# Substitutions in a nanobody against a molybdopterin synthase sulfur carrier subunit

The molybdopterin synthase sulfur carrier subunit from Opitutae offers a binder a chemically mixed site. A helix carrying acidic and basic side chains lies beside a strand where glutamate sits between valines, with charged loops nearby. A nanobody must cover the nonpolar patches without burying charges that then have no partner. Every structure and outcome here was inferred from a model's predictions, not measured.

Target sequence: MQITFRYTSQLATAAGAAEEMVEVENGSSLVDLLRDLAAKHDTDFSKFVVDKDGNVAPTLVVAVNGSQVSFEELVSLDKDSEVMLITPMSGG

Starting nanobody: QVQLQESGGGLVQPGGSLRLSCAASGSIASYLSLGWYRQPPGKQREWVATISSSGVTMYADSVKGRFAISRDNAKNTVYLQMNDLKPEDTAVYYCNAFRPDGKSWGQGTQVTVSS

Residues are numbered sequentially along each chain, not by an antibody convention. Substitutions were always in the nanobody, and each variant was built from and compared with the working design, the best so far.

Variant 1 had alanine in place of Ser33, a CDR1 residue that hydrogen-bonded to the target helix at Asp36 and the backbone of Arg35. It scored above the start and became the working design. Ala33 only grazed target Arg35, Asp36 and Ala39. The serine's bonds may not have repaid the cost of stripping water from its hydroxyl.

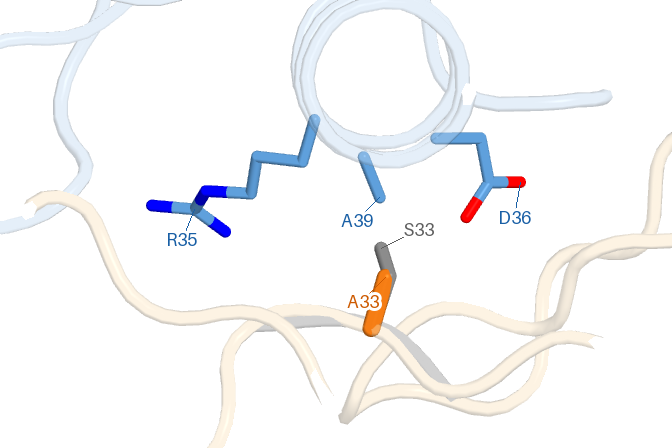
Alanine in place of Ser33 near target Arg35, Asp36 and Ala39, with the old side chain gray, the new one orange and target residues blue. In every panel, a dashed line is a polar contact in that particular model; the text follows the consensus of the predictions, so the two can differ.

Variant 2 put histidine in place of Val56, which lay in CDR2 against target Asp32 and Leu33. The prediction was that this would be very harmful. The model could not place the nanobody reliably, perhaps because a larger, polar ring did not fit the space valine had filled.

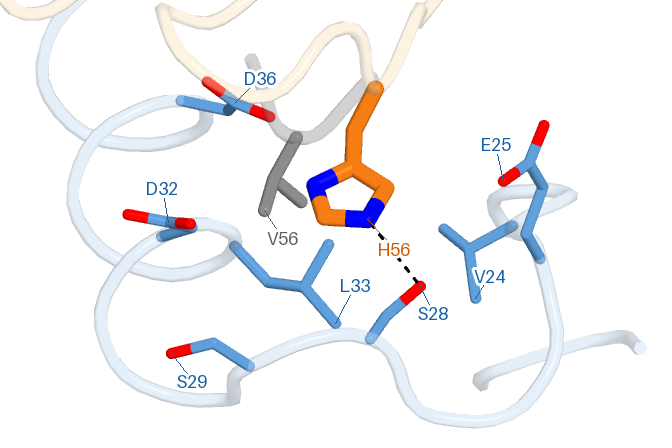
Histidine in place of Val56, with target Ser28, Asp32, Leu33 and Asp36.

Variant 3 combined tryptophan in place of Tyr59 with tyrosine in place of Pro100. Tyr59, in CDR2, paired backbone to backbone with target Glu23, while Pro100, in CDR3, rested on target Asp51 and Lys52. The pair was predicted to be helpful and was carried forward. Trp59 kept the backbone bond and spread over target Glu23, Val24 and Glu25, Tyr100 leaned on Lys52, and the nanobody's Met58 reached target Phe5. Better coverage of the strand was a plausible cause, though this variant could not separate the substitutions.

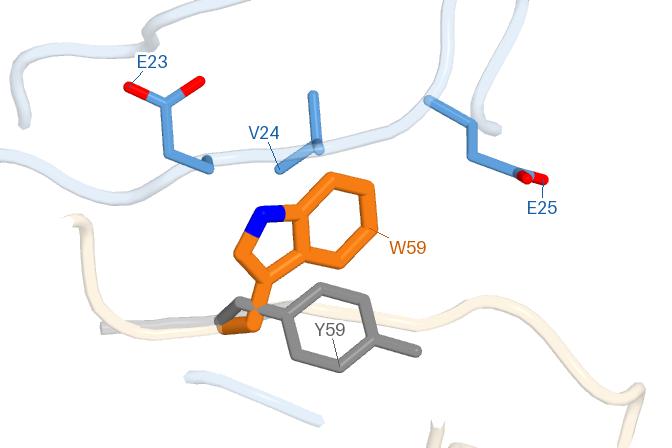
Tryptophan in place of Tyr59 beside target Glu23, Val24 and Glu25.

Variant 4 tried histidine in place of Asn96, at the base of CDR3 and only just within reach of target Ala39. It scored about level with the working design and was not kept. His96 settled against that alanine while Met58 lost target Phe5, so the closer contact brought no evident gain.

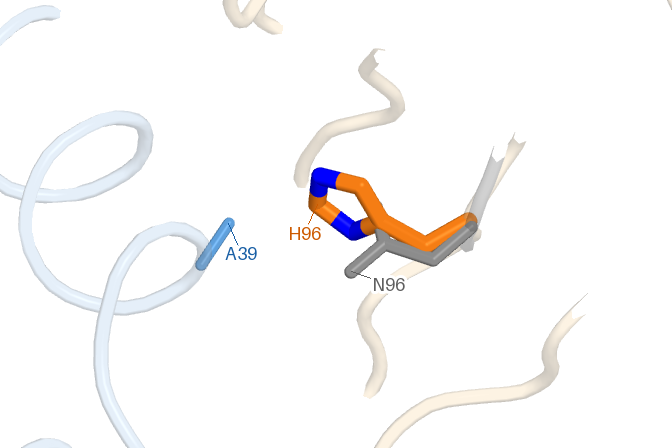
Histidine in place of Asn96 near target Ala39.

Variant 5 had arginine in place of Ser53, tyrosine in place of Trp59 and proline in place of Tyr100. The CDR2 serine had skimmed target Arg35, the tryptophan had covered the strand, and the tyrosine had touched target Lys52. This combination scored below the working design. Arg53 brought a positive charge close to Arg35, Tyr59 kept only the backbone bond, and Pro100 returned to Asp51 and Lys52. Repulsion, lost strand coverage or both could have been responsible.

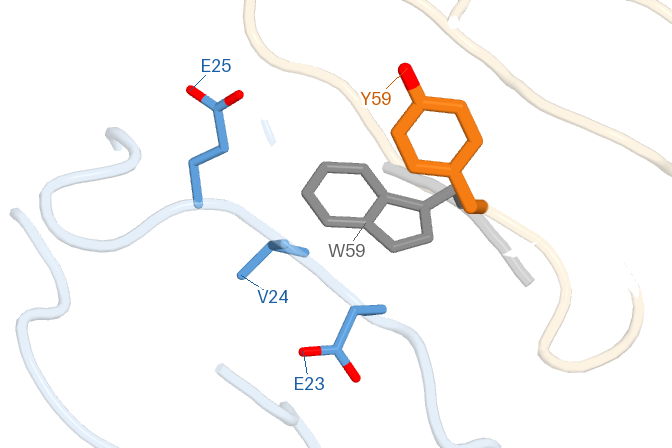
Tyrosine in place of Trp59 beside target Glu23, Val24 and Glu25.

Variant 6 brought alanine in place of Ser52, phenylalanine in place of Ser54 and tyrosine in place of Phe98. Both CDR2 serines hydrogen-bonded to target Asp32, and Phe98, in CDR3, lay on target Ala38, Ala39 and Ser46. The set was predicted to be very harmful. Tyr98 kept the same neighbors, but Asp32 lost its hydroxyl partners and was flanked by Ala52 and Phe54, retaining a bond to the latter's backbone. Enclosing a carboxylate in nonpolar groups was probably costly.

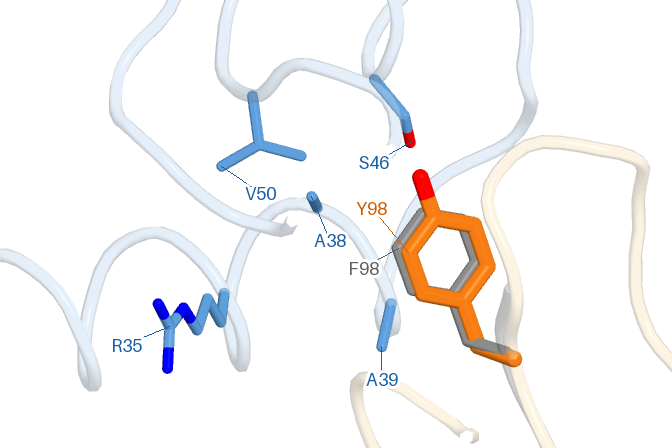
Tyrosine in place of Phe98, with target Ala38, Ala39, Ser46 and Val50.

Variant 7 had only tyrosine in place of Phe98, the ring against target Ala38, Ala39 and Ser46. It was predicted to be harmless but no help, so phenylalanine stayed. Tyr98 met the same residues, which pointed to the serine substitutions as the source of the previous loss.

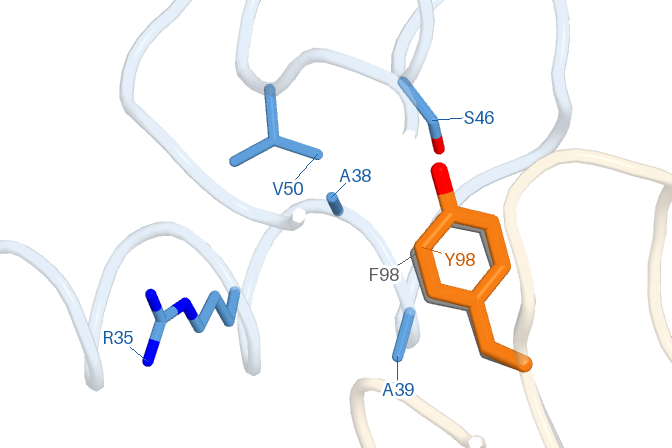
Tyrosine in place of Phe98 near target Arg35, Ala38, Ala39 and Ser46.

Variant 8 put valine in place of Thr50 and isoleucine in place of Thr57, both in CDR2. Thr50 touched target Asp36, and Thr57 lay loosely along the strand and helix. The result fell below the working design. Contacts hardly changed and did not explain the drop, although both substitutions removed a hydroxyl near acidic target residues.

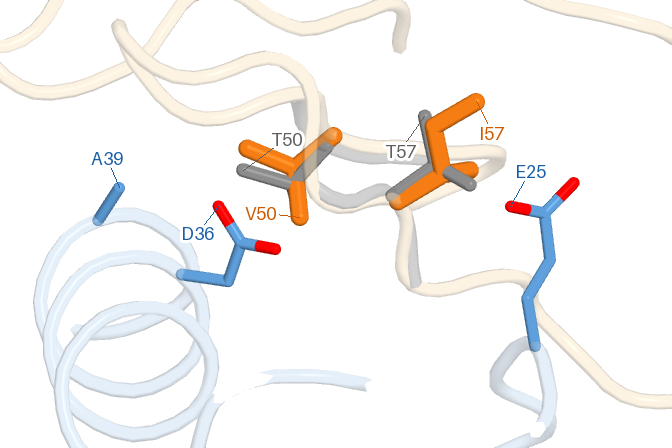
Valine in place of Thr50 and isoleucine in place of Thr57, with target Glu25, Asp36 and Ala39.

Variant 9 had glycine in place of Ser54, a hydrogen-bond partner of target Asp32. The prediction was essentially unchanged, and serine was retained. The glycine bonded to Asp32 through its backbone, suggesting that this hydroxyl was dispensable while Ser52 remained.

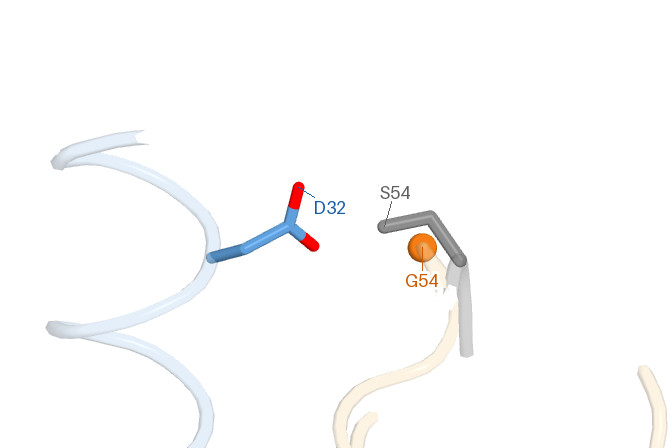
Glycine in place of Ser54 beside target Asp32.

Variant 10 combined asparagine in place of Ser52 with phenylalanine in place of Lys103. The serine bonded to target Asp32 and, through its backbone, to Asp36, while the CDR3 lysine bonded to the target backbone at Ala39, Lys40 and His41. Together they were predicted to be harmful. Asn52 gained hydrogen bonds, but Val56 lost target Leu33, and Phe103 lay along the end of the helix without bonding to it. Carbonyls exposed at a helix end favor a positive donor, so losing lysine may have outweighed any gain.

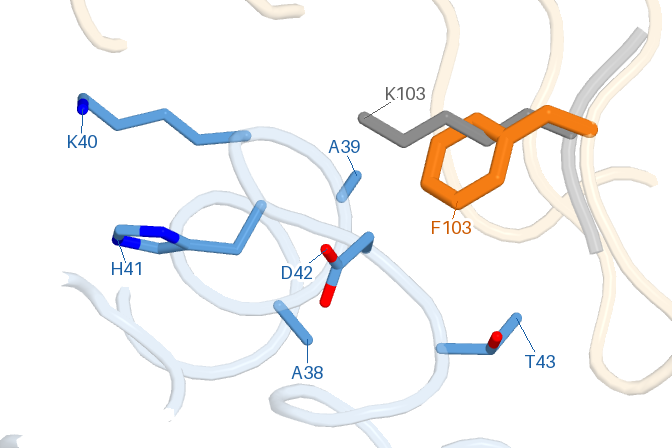
Phenylalanine in place of Lys103 near target Ala39, Lys40, His41, Asp42 and Thr43.

Variant 11 had glutamine in place of Ile51 and methionine in place of Val56. In CDR2, the isoleucine had only brushed target Asp36, and the valine sat against Asp32 and Leu33. It scored far below the working design. Met56 extended to target Ser28, and the nanobody's Ser52 lost its hold on Asp32. The longer side chain may have displaced the loop, or glutamine may have disturbed its internal packing.

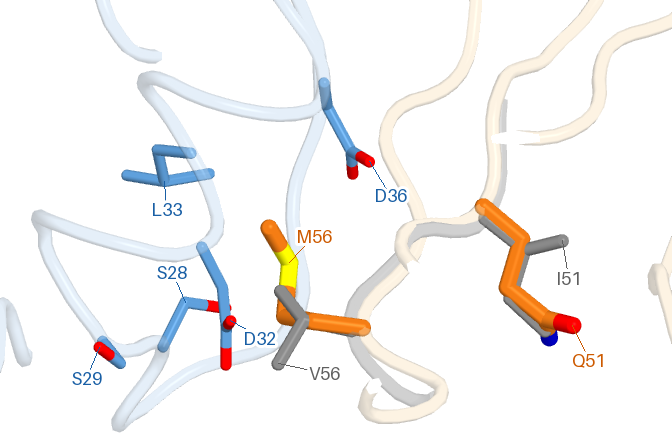
Methionine in place of Val56 and glutamine in place of Ile51, with target Ser28, Asp32, Leu33 and Asp36.

Variant 12 introduced aspartate in place of Ser54, which bonded to target Asp32, and glutamate in place of Tyr100, which touched target Lys52. The predicted harm was large, and no trustworthy complex emerged. Asp54 would have faced another carboxylate, a likely source of repulsion, though the glutamate's share was unknown.

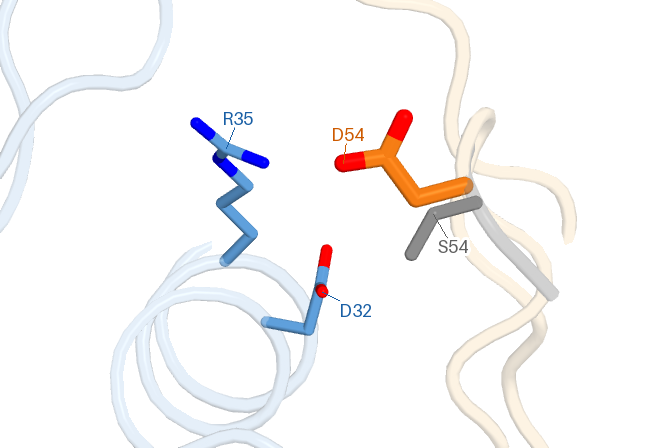
Aspartate in place of Ser54, laid onto the working design's pose near target Asp32 and Arg35.

Variant 13 put tyrosine in place of Thr50, against target Asp36, and lysine in place of Trp59, over the strand. These scored below the working design. Tyr50 reached further along the helix and bonded to the backbone of target Ala39. Lys59 stayed with Glu23 but formed no salt bridge and left Val24 and Glu25, so opposite charge seemed a poor substitute for a broad ring, although Tyr50 could also have been at fault.

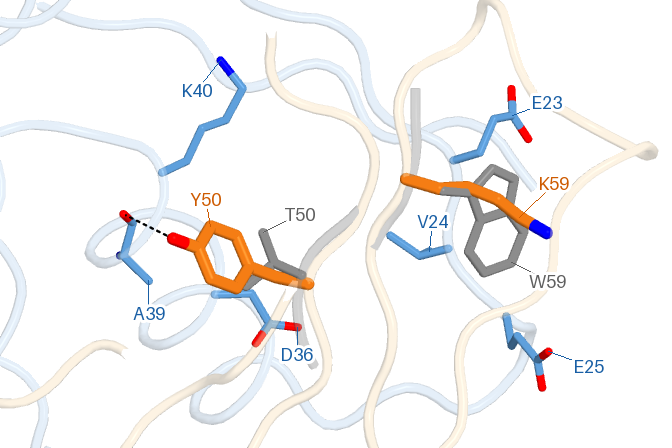
Lysine in place of Trp59 and tyrosine in place of Thr50, with target Glu23, Val24, Glu25, Asp36 and Ala39.

Variant 14 had valine in place of Met58, leucine in place of Tyr100 and tyrosine in place of Lys103. Met58 reached from CDR2 between strand and helix, among target Phe5, Val22, Val24, Leu33, Asp36 and Leu37. Tyr100 touched target Lys52, and Lys103 bonded to the helix end. The variant scored far below the working design, and its placement was uncertain. Valine may have been too short for the hydrophobic groove, but the CDR3 substitutions could also have contributed.

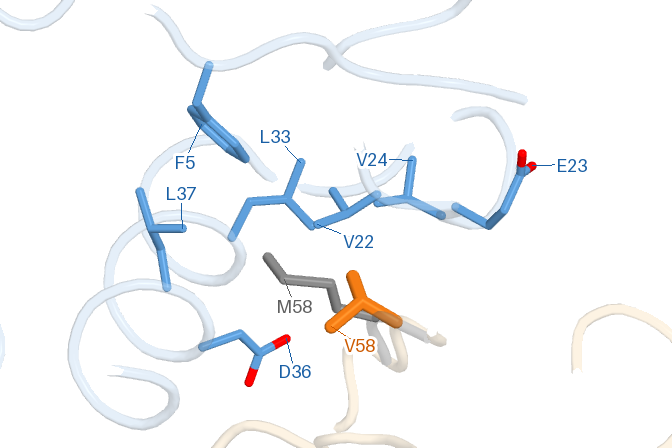
Valine in place of Met58, laid onto the working design's pose among target Phe5, Val22, Val24, Leu33 and Leu37.

Variant 15 placed lysine in place of both Ser52, bonded to target Asp32 and Asp36, and Thr57, loosely near Glu23 and Glu25. This was predicted to be very harmful. The model found no convincing arrangement, suggesting that these acidic surroundings lacked room for at least one of the long side chains.

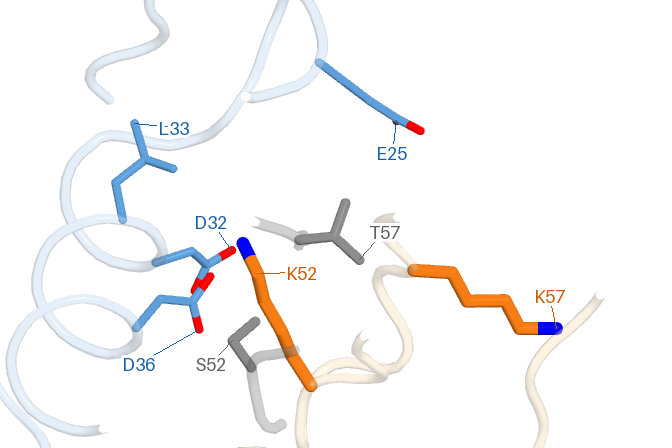
Lysines in place of Ser52 and Thr57, with target Glu25, Asp32, Leu33 and Asp36.

Variant 16 changed CDR3, with proline in place of Tyr100, aspartate in place of Gly102 and arginine in place of Lys103. The old residues had respectively touched target Lys52, grazed Thr43 and bonded to the helix end. It scored above the working design and replaced it. Pro100 still met Lys52, Asp102 made no lasting target contact, and Arg103 bonded to the backbone of Ala39 and His41. The contacts did not explain the gain, which might have come from a stiffer loop or from arginine's broader hydrogen-bonding group.

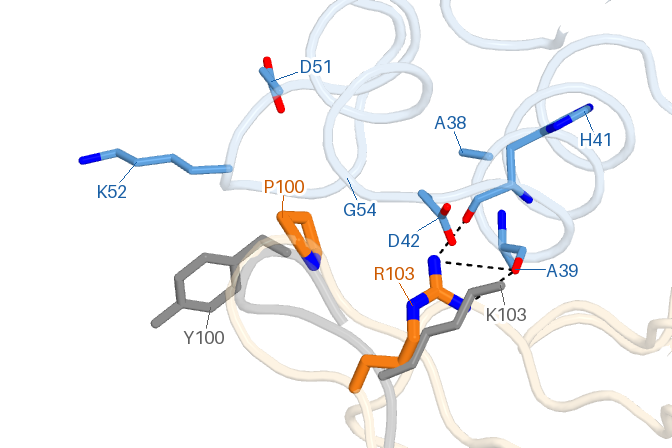
Arginine in place of Lys103 and proline in place of Tyr100, with target Ala39, His41, Asp51 and Lys52.

Variant 17 had tyrosine in place of Leu32, isoleucine in place of Val56 and lysine in place of Arg103. Leu32, in CDR1, rested on target Val50 and Gly54, the valine on Asp32 and Leu33, and the arginine bonded to the helix end. The outcome lay far below the working design. Tyr32 bonded to the target backbone from Lys52 to Gly54 and Ile56 reached Ser28, but Lys103 made only faint contact and Phe98 lost target Val50. Added bulk may have shifted the nanobody away from the helix end.

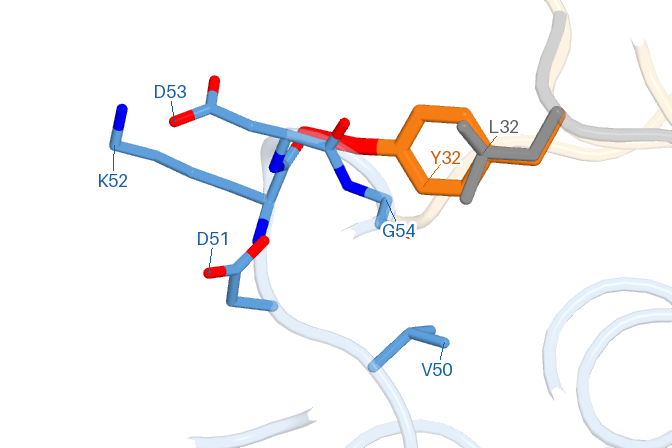
Tyrosine in place of Leu32 beside the target loop from Val50 to Gly54.

Variant 18 put serine in place of Phe98, which covered target Ala38, Ala39, Ser46 and Val50, and alanine in place of Pro100, against Lys52. The pair was predicted to be roughly neutral and was not adopted. Ser98 bonded to the backbone of Ala39, which the nanobody's Tyr37 and Arg103 released, and both Arg103 and the Ala100 backbone bonded to target Ser46. New polar contacts apparently made up for the missing ring.

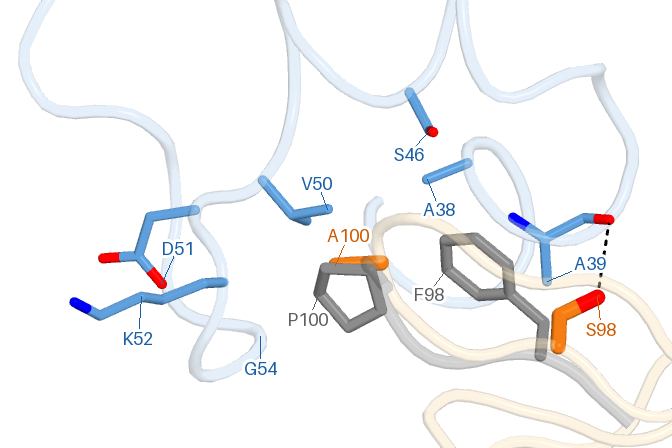
Serine in place of Phe98 and alanine in place of Pro100, with target Ala38, Ala39, Ser46, Val50 and Lys52.

Variant 19 had only tyrosine in place of Trp59, whose ring covered target Glu23, Val24 and Glu25. The substitution was predicted to be harmful. Tyr59 preserved the backbone bond but lost the side-chain packing, isolating a benefit of tryptophan that probably came from its larger surface.

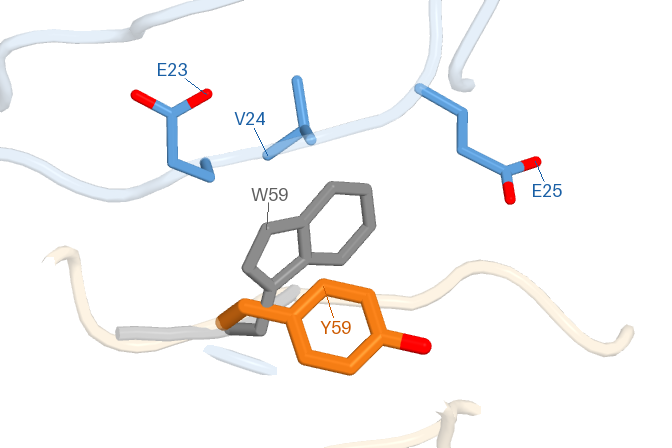
Tyrosine in place of Trp59, with target Glu23, Val24 and Glu25.

The best design was variant 16, which carried Ala33, Trp59, Asp102 and Arg103. It scored far above the start, with a confidently predicted interface.

Final nanobody: QVQLQESGGGLVQPGGSLRLSCAASGSIASYLALGWYRQPPGKQREWVATISSSGVTMWADSVKGRFAISRDNAKNTVYLQMNDLKPEDTAVYYCNAFRPDDRSWGQGTQVTVSS

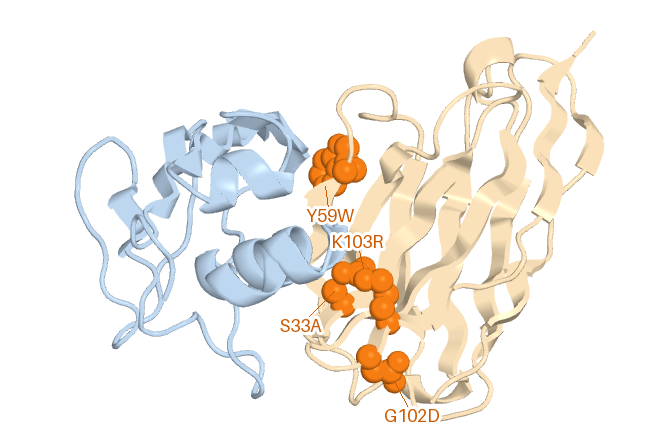
The whole final complex, with the target pale blue, the nanobody pale orange and side chains that differ from the start as orange spheres.

The predictions favored a nanobody that covered the target strand and fitted compactly against the helix. The clearest preferences were tryptophan at position 59, over target Glu23 to Glu25, and alanine rather than serine at position 33. Met58 filled the groove between strand and helix, while framework Tyr37 and Trp47, and Lys64 with its salt bridge to target Glu23, gave support that was never tested by substitution.

Around target Asp32 and Asp36, the predictions favored small residues: Thr50, Ser52, serine or glycine at 54, and Val56. Every variant that enlarged position 56 fared far worse. At the helix end they favored a positive hydrogen-bond donor at 103, best as arginine alongside Pro100 and Asp102, whereas positions 98 and 100 tolerated several side chains. They argued, mostly through combined substitutions, against crowding CDR2, placing like charges beside target Asp32 or Arg35, and using an aromatic residue at 103. Extra contacts alone were no assurance of a better predicted design.